Antibody Fv variants against a bacterial ATP-dependent zinc protease

The site on this protease is built mostly from β-strands, where small nonpolar side chains and aromatic rings sit among acidic and basic groups. An antibody has to cover the nonpolar patches without stranding a charge or leaving a buried backbone group short of a hydrogen bond. Every structure and effect on binding described here is a computer prediction, not a measurement.

Target sequence: MALKSPKSSAATKANRAAADSAARPPRKKKKKIIGWREWVRLPDLGIQRIKAKIDTGARTSALHAHKVAPFTKDSAAYVRFTVHPIQRQRKPEIVCVALVIDERVITHSGGRSEHRYVIRTTMKLGKSRWPVELTLTNRDQMGFRMLIGRQALRRRYLVDPGRSFVVRKKKAKKRRRRAQ

Starting Fv: VH: EVQLQQSGPELVQPGASVKISCKTSGYTFTNLFIHWVKQSHGKSLEWIGGISSSTGGASYKQSFKDKATLTVDKSSSTAYMELNSLTSEDSAVYYCATHFFDYWGQGTLVTVSA VL: DILLTQSPAILSVSPGERVSFSCRASQSIDFYLHWFQQRINGSPRLLIEYINKLQSGIPSRFSGSGSGTDFTLTINSVESEDIADYYCQQFTPTSVTFGSGTKLEIK

Backbone model:
């Protein structure tokens, strides 16, 4: 879990202002605001852009994957899988390989079990990047290929349910000159 | 090299319980998933269940949910299967295997005799 | 539950013959089909993963084919060391099932 400090709420601004006039004590860091959905990059998986829903009801982040195929290499557990990062499209199709850091058993109502593989990979959200754990799931979450859970957001962000794509508003679209 | 070392053969009476161990070594994935498989004499392999060494979370085939209990001791890299209320139908060789079934223990013969 | 039916139950062939083992799934299992060898008094040994990918150290006389519900393991030229039971396995995130097995005998 990356451990960057979250922003504080507006209710604590008066306390911070009072502390600022003192002998430069350590300040409480403000949590940055993100929307209930954001564009995310997963560079170690070769995923340049994927839409993620923020799901504070889930502890662990999830990534929708297809053709999930475990294998062994160098006496360690690996998984090969396919991601379709664009919502409602099957292209592009990105084949990923990752070290399995855990395998978790999910028991459904009625007693049926599902094995889910957990990987660790770098997530980039805006200018911030940090390692996160992703559970590979076999189902789409209402048009989202990725969910970001509490563990990935803890001490980093406050979520504004009324806003979308807060972090990605300054895209490179403003750049007029190529490569300069 | 990956090795799975199982406990030795068991001869037990009907109604008793038995606990089989599976000690792993040589695997670089510290959060190991271990499968358990039953093979009755002259019969096919039957998956019993599996367990995550990291969480202790177990999954069972429905027919074994009341028969088998899987546990793991992370500090010793050892998985365990306990079989309860044994009958002659539980006489079999029991195997442990790694997450992809590419490494297997040597098997543990359980014989239930009247 | 997914059922894997292997046929025939026993194959008896002469050294050097080509032999094929059949595995049929009760429903489509995509590419999640694997083959195991078990010699007498031995543990199962993974031969082929994902239909047709040979494990390291497995002789090239072994091959796998098939799709969907029908799968085949083939030994192009049987050798005496191939005397064993052969099992197919489906292994998906939601279930694990082994086939009924086929015993290979050498005349």
């Amino acid at each position: 879990m990356a451990l960057k400090s979250p922003k504080s709420s507006a209710a604590t601004k008066a306390n911070r202002a009072a502390a600022d006039s003192a002998a430069r004590p350590p300040r409480k860091k403000k949590k940055k605001i993100i929307g209930w959905r954001e564009w995310v990059r997963l560079p170690d998986l070769g995923i340049q852009r994927i839409k993620a829903k923020i799901d504070t009801g889930a502890r662990t982040s999830a990534l929708h994957a297809h053709k999930v195929a475990p294998f062994t290499k160098d006496s360690a557990a690996y998984v090969r899988f396919t991601v379709h990062p664009i919502q409602r499209q099957r292209k592009p199709e990105i084949v990923c390989v990752a070290l399995v850091i855990d395998e978790r058993v999910i028991t459904h109502s009625g007693g049926r079990s599902e094995h889910r593989y957990v990987i660790r990979t770098t997530m980039k959200l805006g200018k911030s990047r940090w390692p996160v754990e992703l559970t590979l799931t076999n189902r789409d979450q209402m048009g989202f290929r990725m969910l970001i859970g509490r563990q990935a957001l803890r001490r980093r962000y406050l979520v504004d349910p009324g806003r979308s794509f807060v972090v990605r508003k300054k895209k490179a679209k403003k750049r007029r000159r190529r490569a300069q | 090299e990956v090795q799975l070392q199982q406990s030795g053969p068991e001869l037990v009476q009907p109604g008793a319980s038995v606990k089989i161990s599976c000690k792993t070594s040589g695997y670089t994935f510290t959060n190991l998933f271990i499968h358990w498989v039953k093979q009755s004499h002259g019969k096919s392999l039957e998956w019993i269940g599996g367990i995550s060494s990291s969480t202790g979370g177990a999954s069972y085939k429905q027919s074994f949910k009341d028969k088998a209990t899987l546990t793991v001791d992370k500090s010793s890299s050892t998985a365990y299967m306990e079989l309860n209320s044994l009958t002659s139908e539980d006489s079999a060789v029991y195997y442990c295997a790694t997450h992809f079934f590419d490494y297997w223990g040597q098997g543990t013969l359980v014989t239930v005799s009247a | 539950d997914i059922l894997l039916t292997q046929s025939p139950a026993i194959l008896s062939v002469s050294p050097g013959e080509r032999v094929s083992f059949s595995c049929r799934a009760s429903q489509s299992i995509d590419f999640y089909l694997h083959w195991f060898q078990q010699r007498i008094n031995g543990s199962p040994r993974l031969l082929i993963e994902y239909i047709n990918k040979l494990q390291s150290g497995i002789p090239s006389r072994f091959s796998g084919s098939g799709s969907g519900t029908d799968f085949t393991l083939t030994i192009n030229s049987v050798e005496s060391e191939d005397i064993a039971d052969y099992y197919c396995q489906q292994f998906t995130p939601t279930s694990v099932t082994f086939g009924s097995g086929t015993k290979l005998e050498i005349k």

Numbering runs sequentially along each chain and follows no antibody scheme. Antibody residues are marked VH or VL, and all others belong to the target. Each variant is compared with the incumbent, the best design so far.

Variant 1. Lysines in place of VH Ser52 and VH Ser54 are predicted to leave binding about the same. Both serines hydrogen-bond to target Asp102. In a shifted pose, VH Lys52 keeps a bond to the Glu103 backbone and forms salt bridges with Asp102 and Glu103, while VH Lys54 finds no lasting partner. The new ion pairs may only repay the lost bonds and the cost of shedding water. The starting design remains the incumbent.

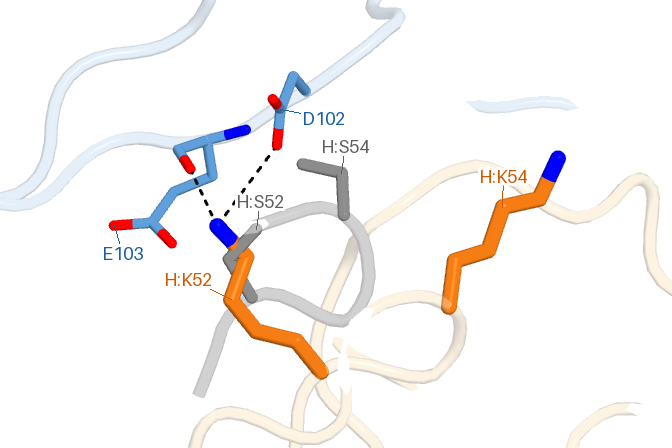
Lysines in place of VH Ser52 and Ser54 beside target Asp102 and Glu103, with old side chains gray, new ones orange and target residues blue. Here and below, any dashes link polar atoms that lie close in one sampled model; the text counts only contacts that most of the models share.

Variant 2. Valine in place of VH Ser59, with leucine in place of VL Phe91, is predicted to diminish binding sharply. VH Ser59 lies against target Val105 and hydrogen-bonds to Ser113, which valine's side chain cannot do. VL Phe91 only grazes Pro70 and Tyr117. The variant cannot be placed reliably on the target, and either substitution could be responsible.

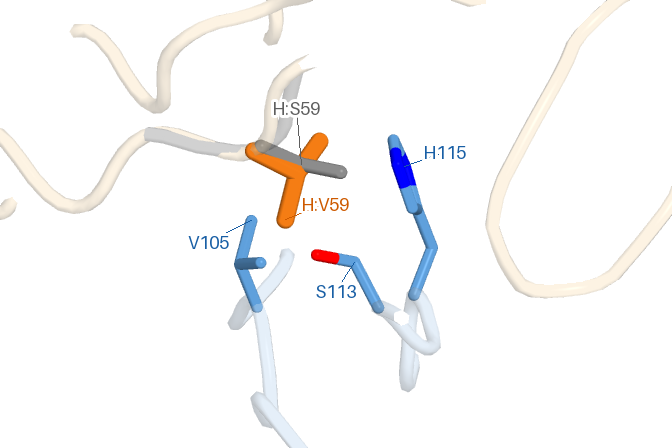
Valine in place of VH Ser59, overlaid on the earlier pose near target Val105, Ser113 and His115.

Variant 3. Valine in place of VH Phe29, tryptophan in place of VL Phe31 and phenylalanine in place of VL Pro93 together bring a large predicted loss of binding. The original residues meet target Ala77, Lys67 and His115, respectively, the last through a backbone-to-backbone hydrogen bond. Removing the proline might loosen CDR-L3, but with no trustworthy pose the cause stays open.

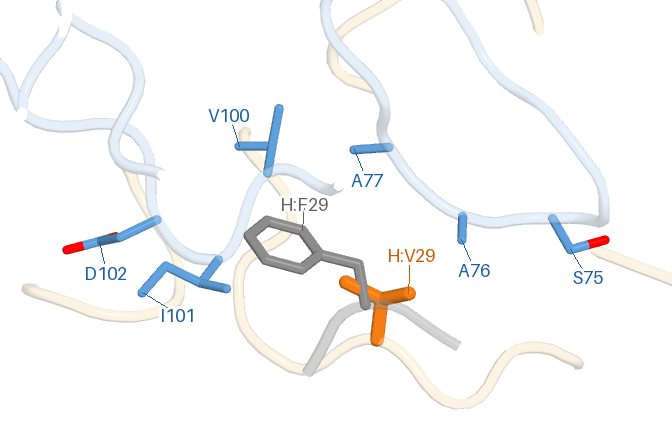
Valine in place of VH Phe29, overlaid on the earlier pose near target Ser75 to Ala77 and Val100 to Asp102.

Variant 4. With isoleucine in place of VH Phe100 and glycine in place of VL Tyr50, predicted binding falls steeply. VH Phe100 covers target Pro70 and Phe71, while VL Tyr50 rests on Ala69 and hydrogen-bonds to the Pro70 backbone. No dependable pose emerges, plausibly because one stretch of strand loses two aromatic partners at once.

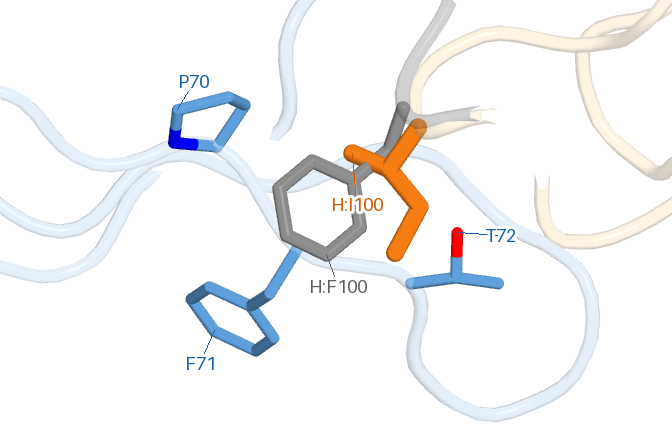
Isoleucine in place of VH Phe100, with target Pro70, Phe71 and Thr72.

Variant 5. Alanines in place of VH Asn31 and VH Asp102, with isoleucine in place of VL Val96, are predicted to boost binding. At the end of CDR-H3, the aspartate's hydrogen bond to target Thr72 gives way to nonpolar contact, and VH Tyr103 now leans on Thr72 too. VH 31 still only brushes the target, and VL 96 makes no regular contact. Removing a charge that is costly to bury may help, though no substitution is tested alone. All three enter the incumbent.

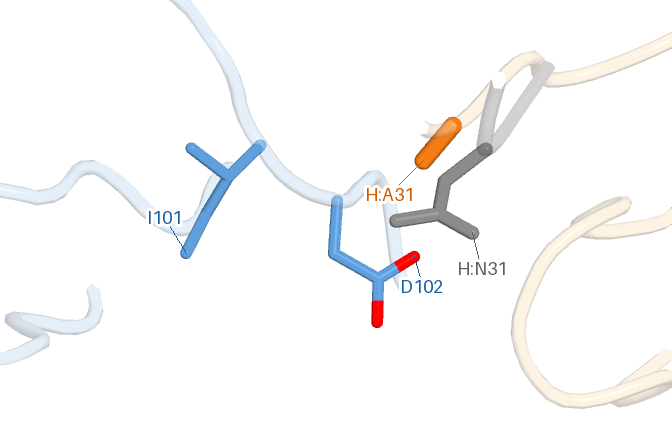
Alanine in place of VH Asn31, with target Ile101 and Asp102.

Variant 6. Arginine in place of VH Gly26 makes little difference to predicted binding. Both residues just skim target Ser75, so the added charge appears to have no partner at this edge of CDR-H1. The glycine stays.

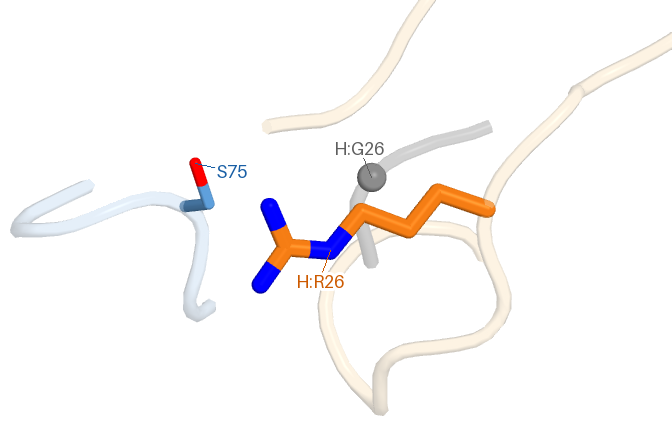
Arginine in place of VH Gly26, with target Ser75.

Variant 7. Proline in place of VH Phe29 and phenylalanine in place of VH His99 are together predicted to boost binding. By now VH 29 has no consistent target contact, and proline adds none. The histidine hydrogen-bonds to target Glu103 and to the backbone of Phe71 and Tyr78. VH Phe99 gives up those bonds, keeps its own backbone bond to Thr72, and lies across Thr72, Ser75, Ala76 and Ala77.

As the pose adjusts, VH Phe100 gains Ala77 and Tyr117, while VH Ser52 loses its bond to target Asp102. A ring lying over small residues seems a good trade for the polar network, although the proline may contribute by stiffening CDR-H1. Both substitutions are carried forward.

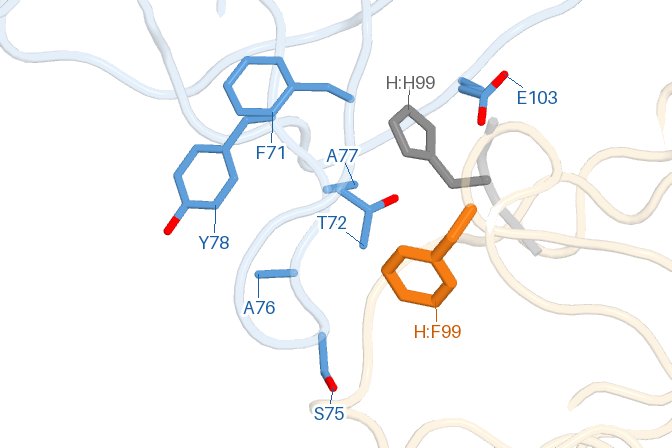
Phenylalanine in place of VH His99, with target Phe71, Thr72, Ser75 to Tyr78 and Glu103.

Variant 8. Lysine in place of VH Gly57 is predicted to have no real effect on binding. The lysine reaches along target Val105 and hydrogen-bonds to its backbone, where glycine hardly makes contact. However, VH Ala31 loses touch with target Asp102, which may offset the gain. The incumbent stands.

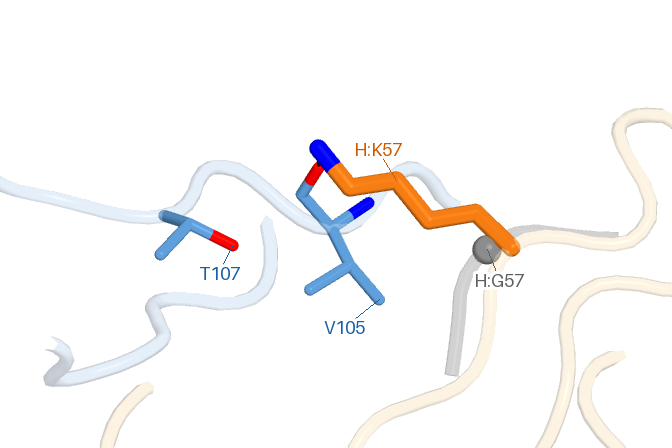
Lysine in place of VH Gly57, with target Val105 and Thr107.

Variant 9. With serine in place of VH Ala102, predicted binding holds level. Serine keeps the contact with target Thr72 and restores a hydrogen bond to it. That bond seems to add little, and either small, neutral residue serves. Alanine is retained.

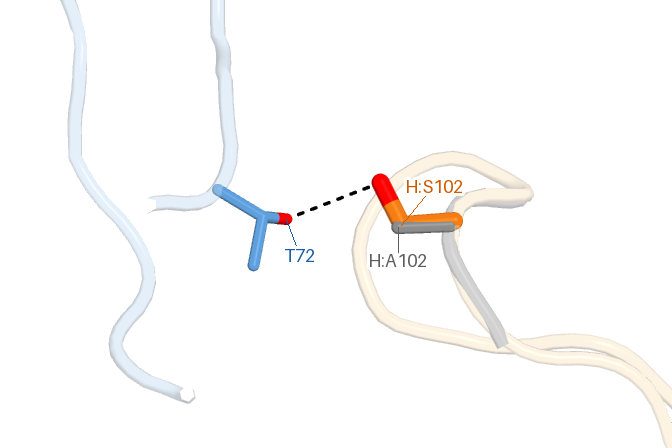
Serine in place of VH Ala102, with target Thr72.

Variant 10. Arginine in place of VH Ser59, leucine in place of VH Phe100 and asparagine in place of VL Tyr50 are predicted to diminish binding greatly. The arginine settles against target Val105 and Ser113, but the leucine no longer reaches Ala77 or Tyr117, and the asparagine loses the bond to the Pro70 backbone. VH Phe99 also loses its backbone bond to Thr72. As in variant 4, losing both rings is a likely cause, though the arginine cannot be cleared.

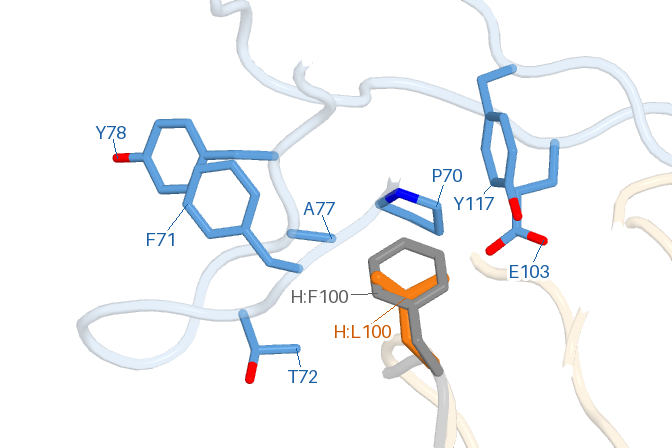
Leucine in place of VH Phe100, with target Pro70 to Thr72, Ala77, Tyr78, Glu103 and Tyr117.

Variant 11. Tyrosine in place of VH Phe99 leaves predicted binding essentially unchanged. It keeps the backbone bond to target Thr72 and still covers Ala76 and Ala77, while its hydroxyl gains no bond. The ring the two residues share appears to be what counts, and phenylalanine stays.

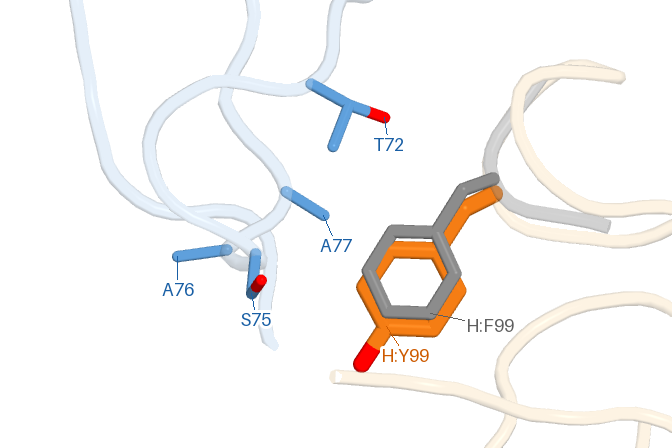
Tyrosine in place of VH Phe99, with target Thr72, Ser75, Ala76 and Ala77.

Variant 12. Glutamate in place of VH Ala31, with leucine in place of VL Asp30, is predicted neither to boost nor to diminish binding. VH Glu31 stays against target Asp102 and adds backbone-to-backbone bonds with Ile101 and Glu103. Placing an acid beside acids might cancel that benefit. VL 30 is clear of the target in both forms, and neither substitution is kept.

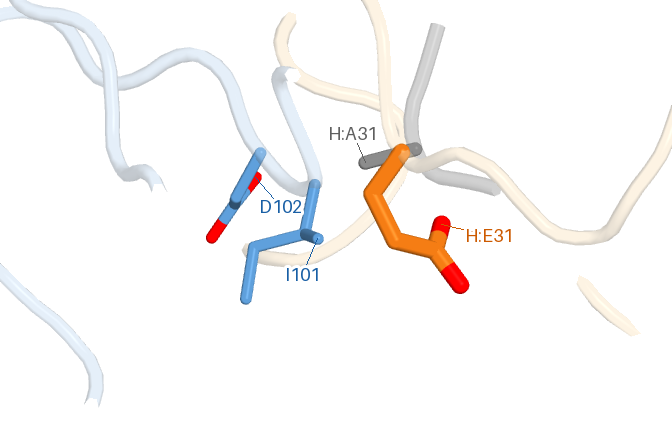
Glutamate in place of VH Ala31, with target Ile101 and Asp102.

Variant 13. Leucine in place of VH Phe33 is predicted to boost binding. It preserves the ring's contacts with target Glu103, Val105 and His115, adds Arg104, and forms a hydrogen bond from its own backbone to Glu103. A smaller nonpolar side chain probably lets CDR-H1 sit closer to this strand. The gain belongs to this one substitution, and the variant becomes the incumbent.

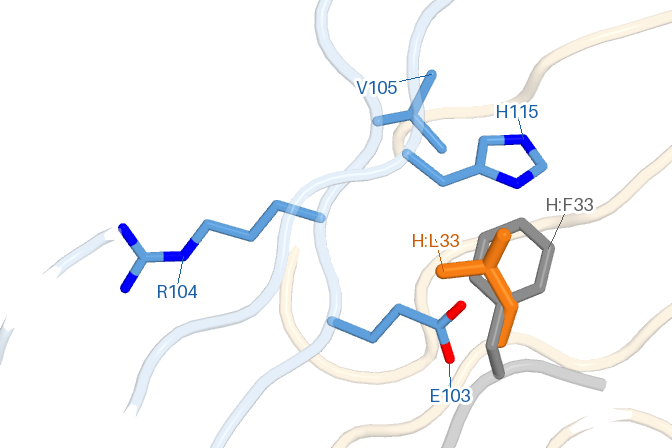
Leucine in place of VH Phe33, with target Glu103, Arg104, Val105 and His115.

Variant 14. Serine in place of VH Phe100 is predicted to diminish binding. The ring spans target Pro70, Phe71, Ala77, Glu103 and Tyr117. Serine keeps only Phe71 and hydrogen-bonds to Thr72 as the Fv moves. The new bond apparently cannot replace a broad surface bridging several strands, so the phenylalanine remains.

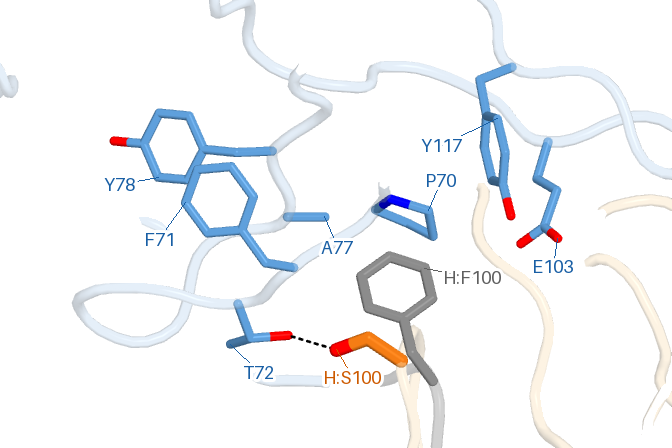
Serine in place of VH Phe100, with target Pro70 to Thr72, Ala77, Tyr78, Glu103 and Tyr117.

Variant 15. Threonine in place of VH Phe99 is predicted to diminish binding severely. It hydrogen-bonds to target Glu103 but abandons Thr72, Ala76 and Ala77. The Fv resettles, and both VH Leu33's backbone bond and VH Phe100's contact with Glu103 disappear. The ring at VH 99 thus seems to hold its neighbors in position as well, and it is kept.

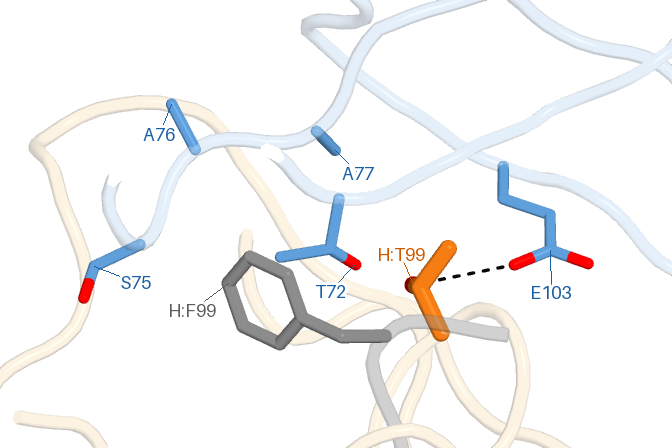
Threonine in place of VH Phe99, with target Thr72, Ser75 to Ala77 and Glu103.

Variant 16. Asparagine in place of VH Ala31, with tyrosine in place of VL Phe91, gives no appreciable change in predicted binding. The restored asparagine keeps alanine's contact with target Asp102 and its backbone bond to Glu103, and adds another to Ile101. Either ring at VL 91 is at the fringe of the interface. VH 31 appears tolerant, perhaps because it bonds through its main chain. The incumbent is unchanged.

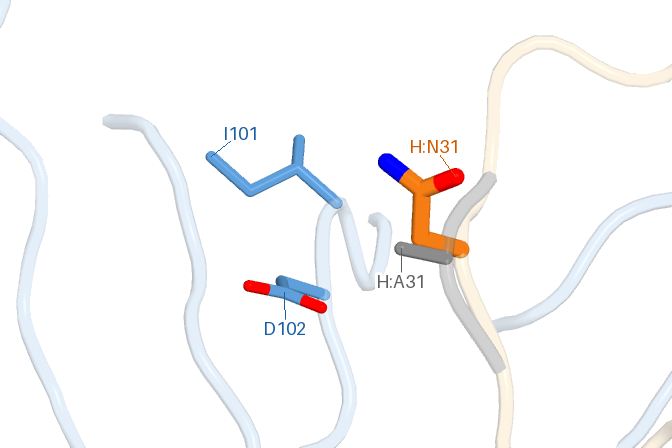
Asparagine in place of VH Ala31, with target Ile101 and Asp102.

Variant 17. Glutamine in place of VH Leu33, aspartate in place of VH Ala58 and phenylalanine in place of VL Tyr32 are predicted to diminish binding. The glutamine still engages target Glu103 and hydrogen-bonds to His115, but loses Arg104 and Val105. Without its hydroxyl, VL 32 loses the bond to the Val68 backbone, and the aspartate makes only glancing contact. The pose changes and VH Ser59's bond to His115 breaks. These losses may each contribute, and the variant is set aside.

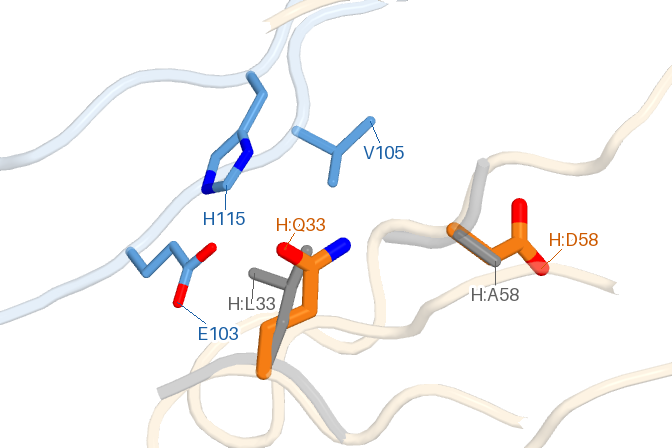
Glutamine in place of VH Leu33 and aspartate in place of VH Ala58, with the old binder overlaid on the new pose near target Glu103, Val105 and His115.

The best design overall is variant 13, which carries VH Pro29, Ala31, Leu33, Phe99 and Ala102, and VL Ile96. It is predicted to bind far better than the starting Fv, and its interface is modelled with confidence.

Final Fv: VH: EVQLQQSGPELVQPGASVKISCKTSGYTPTALLIHWVKQSHGKSLEWIGGISSSTGGASYKQSFKDKATLTVDKSSSTAYMELNSLTSEDSAVYYCATFFFAYWGQGTLVTVSA VL: DILLTQSPAILSVSPGERVSFSCRASQSIDFYLHWFQQRINGSPRLLIEYINKLQSGIPSRFSGSGSGTDFTLTINSVESEDIADYYCQQFTPTSITFGSGTKLEIK

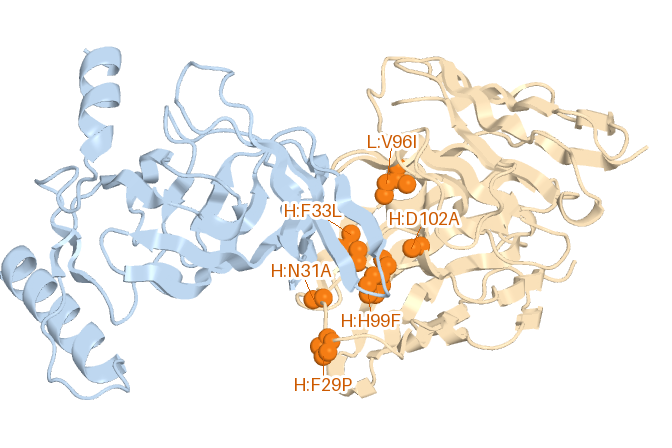
The whole final complex, with the target pale blue, the Fv pale orange and side chains that differ from the start shown as orange spheres.

Against this target, the predictions favor two adjacent aromatic residues in CDR-H3: phenylalanine or tyrosine at VH 99, over target Thr72, Ala76 and Ala77, and phenylalanine at VH 100, reaching from Pro70 and Phe71 to Tyr117. At VH 33 they favor a medium-sized nonpolar residue, with leucine fitting against Val105 and His115 while its backbone bonds to Glu103. A small, neutral residue suits VH 102 beside Thr72.

Around this core, VL Tyr32, Tyr50 and Pro93 bond to the target backbone, and VH Ser59 bonds to His115. They seem worth preserving, although each is changed only alongside other residues. VH 26, 31 and 57 look tolerant.

The main thing to avoid is trading either CDR-H3 ring for a small polar side chain, even one that makes a hydrogen bond. Extra charges around the rim bring no clear predicted gain, whether or not they form salt bridges.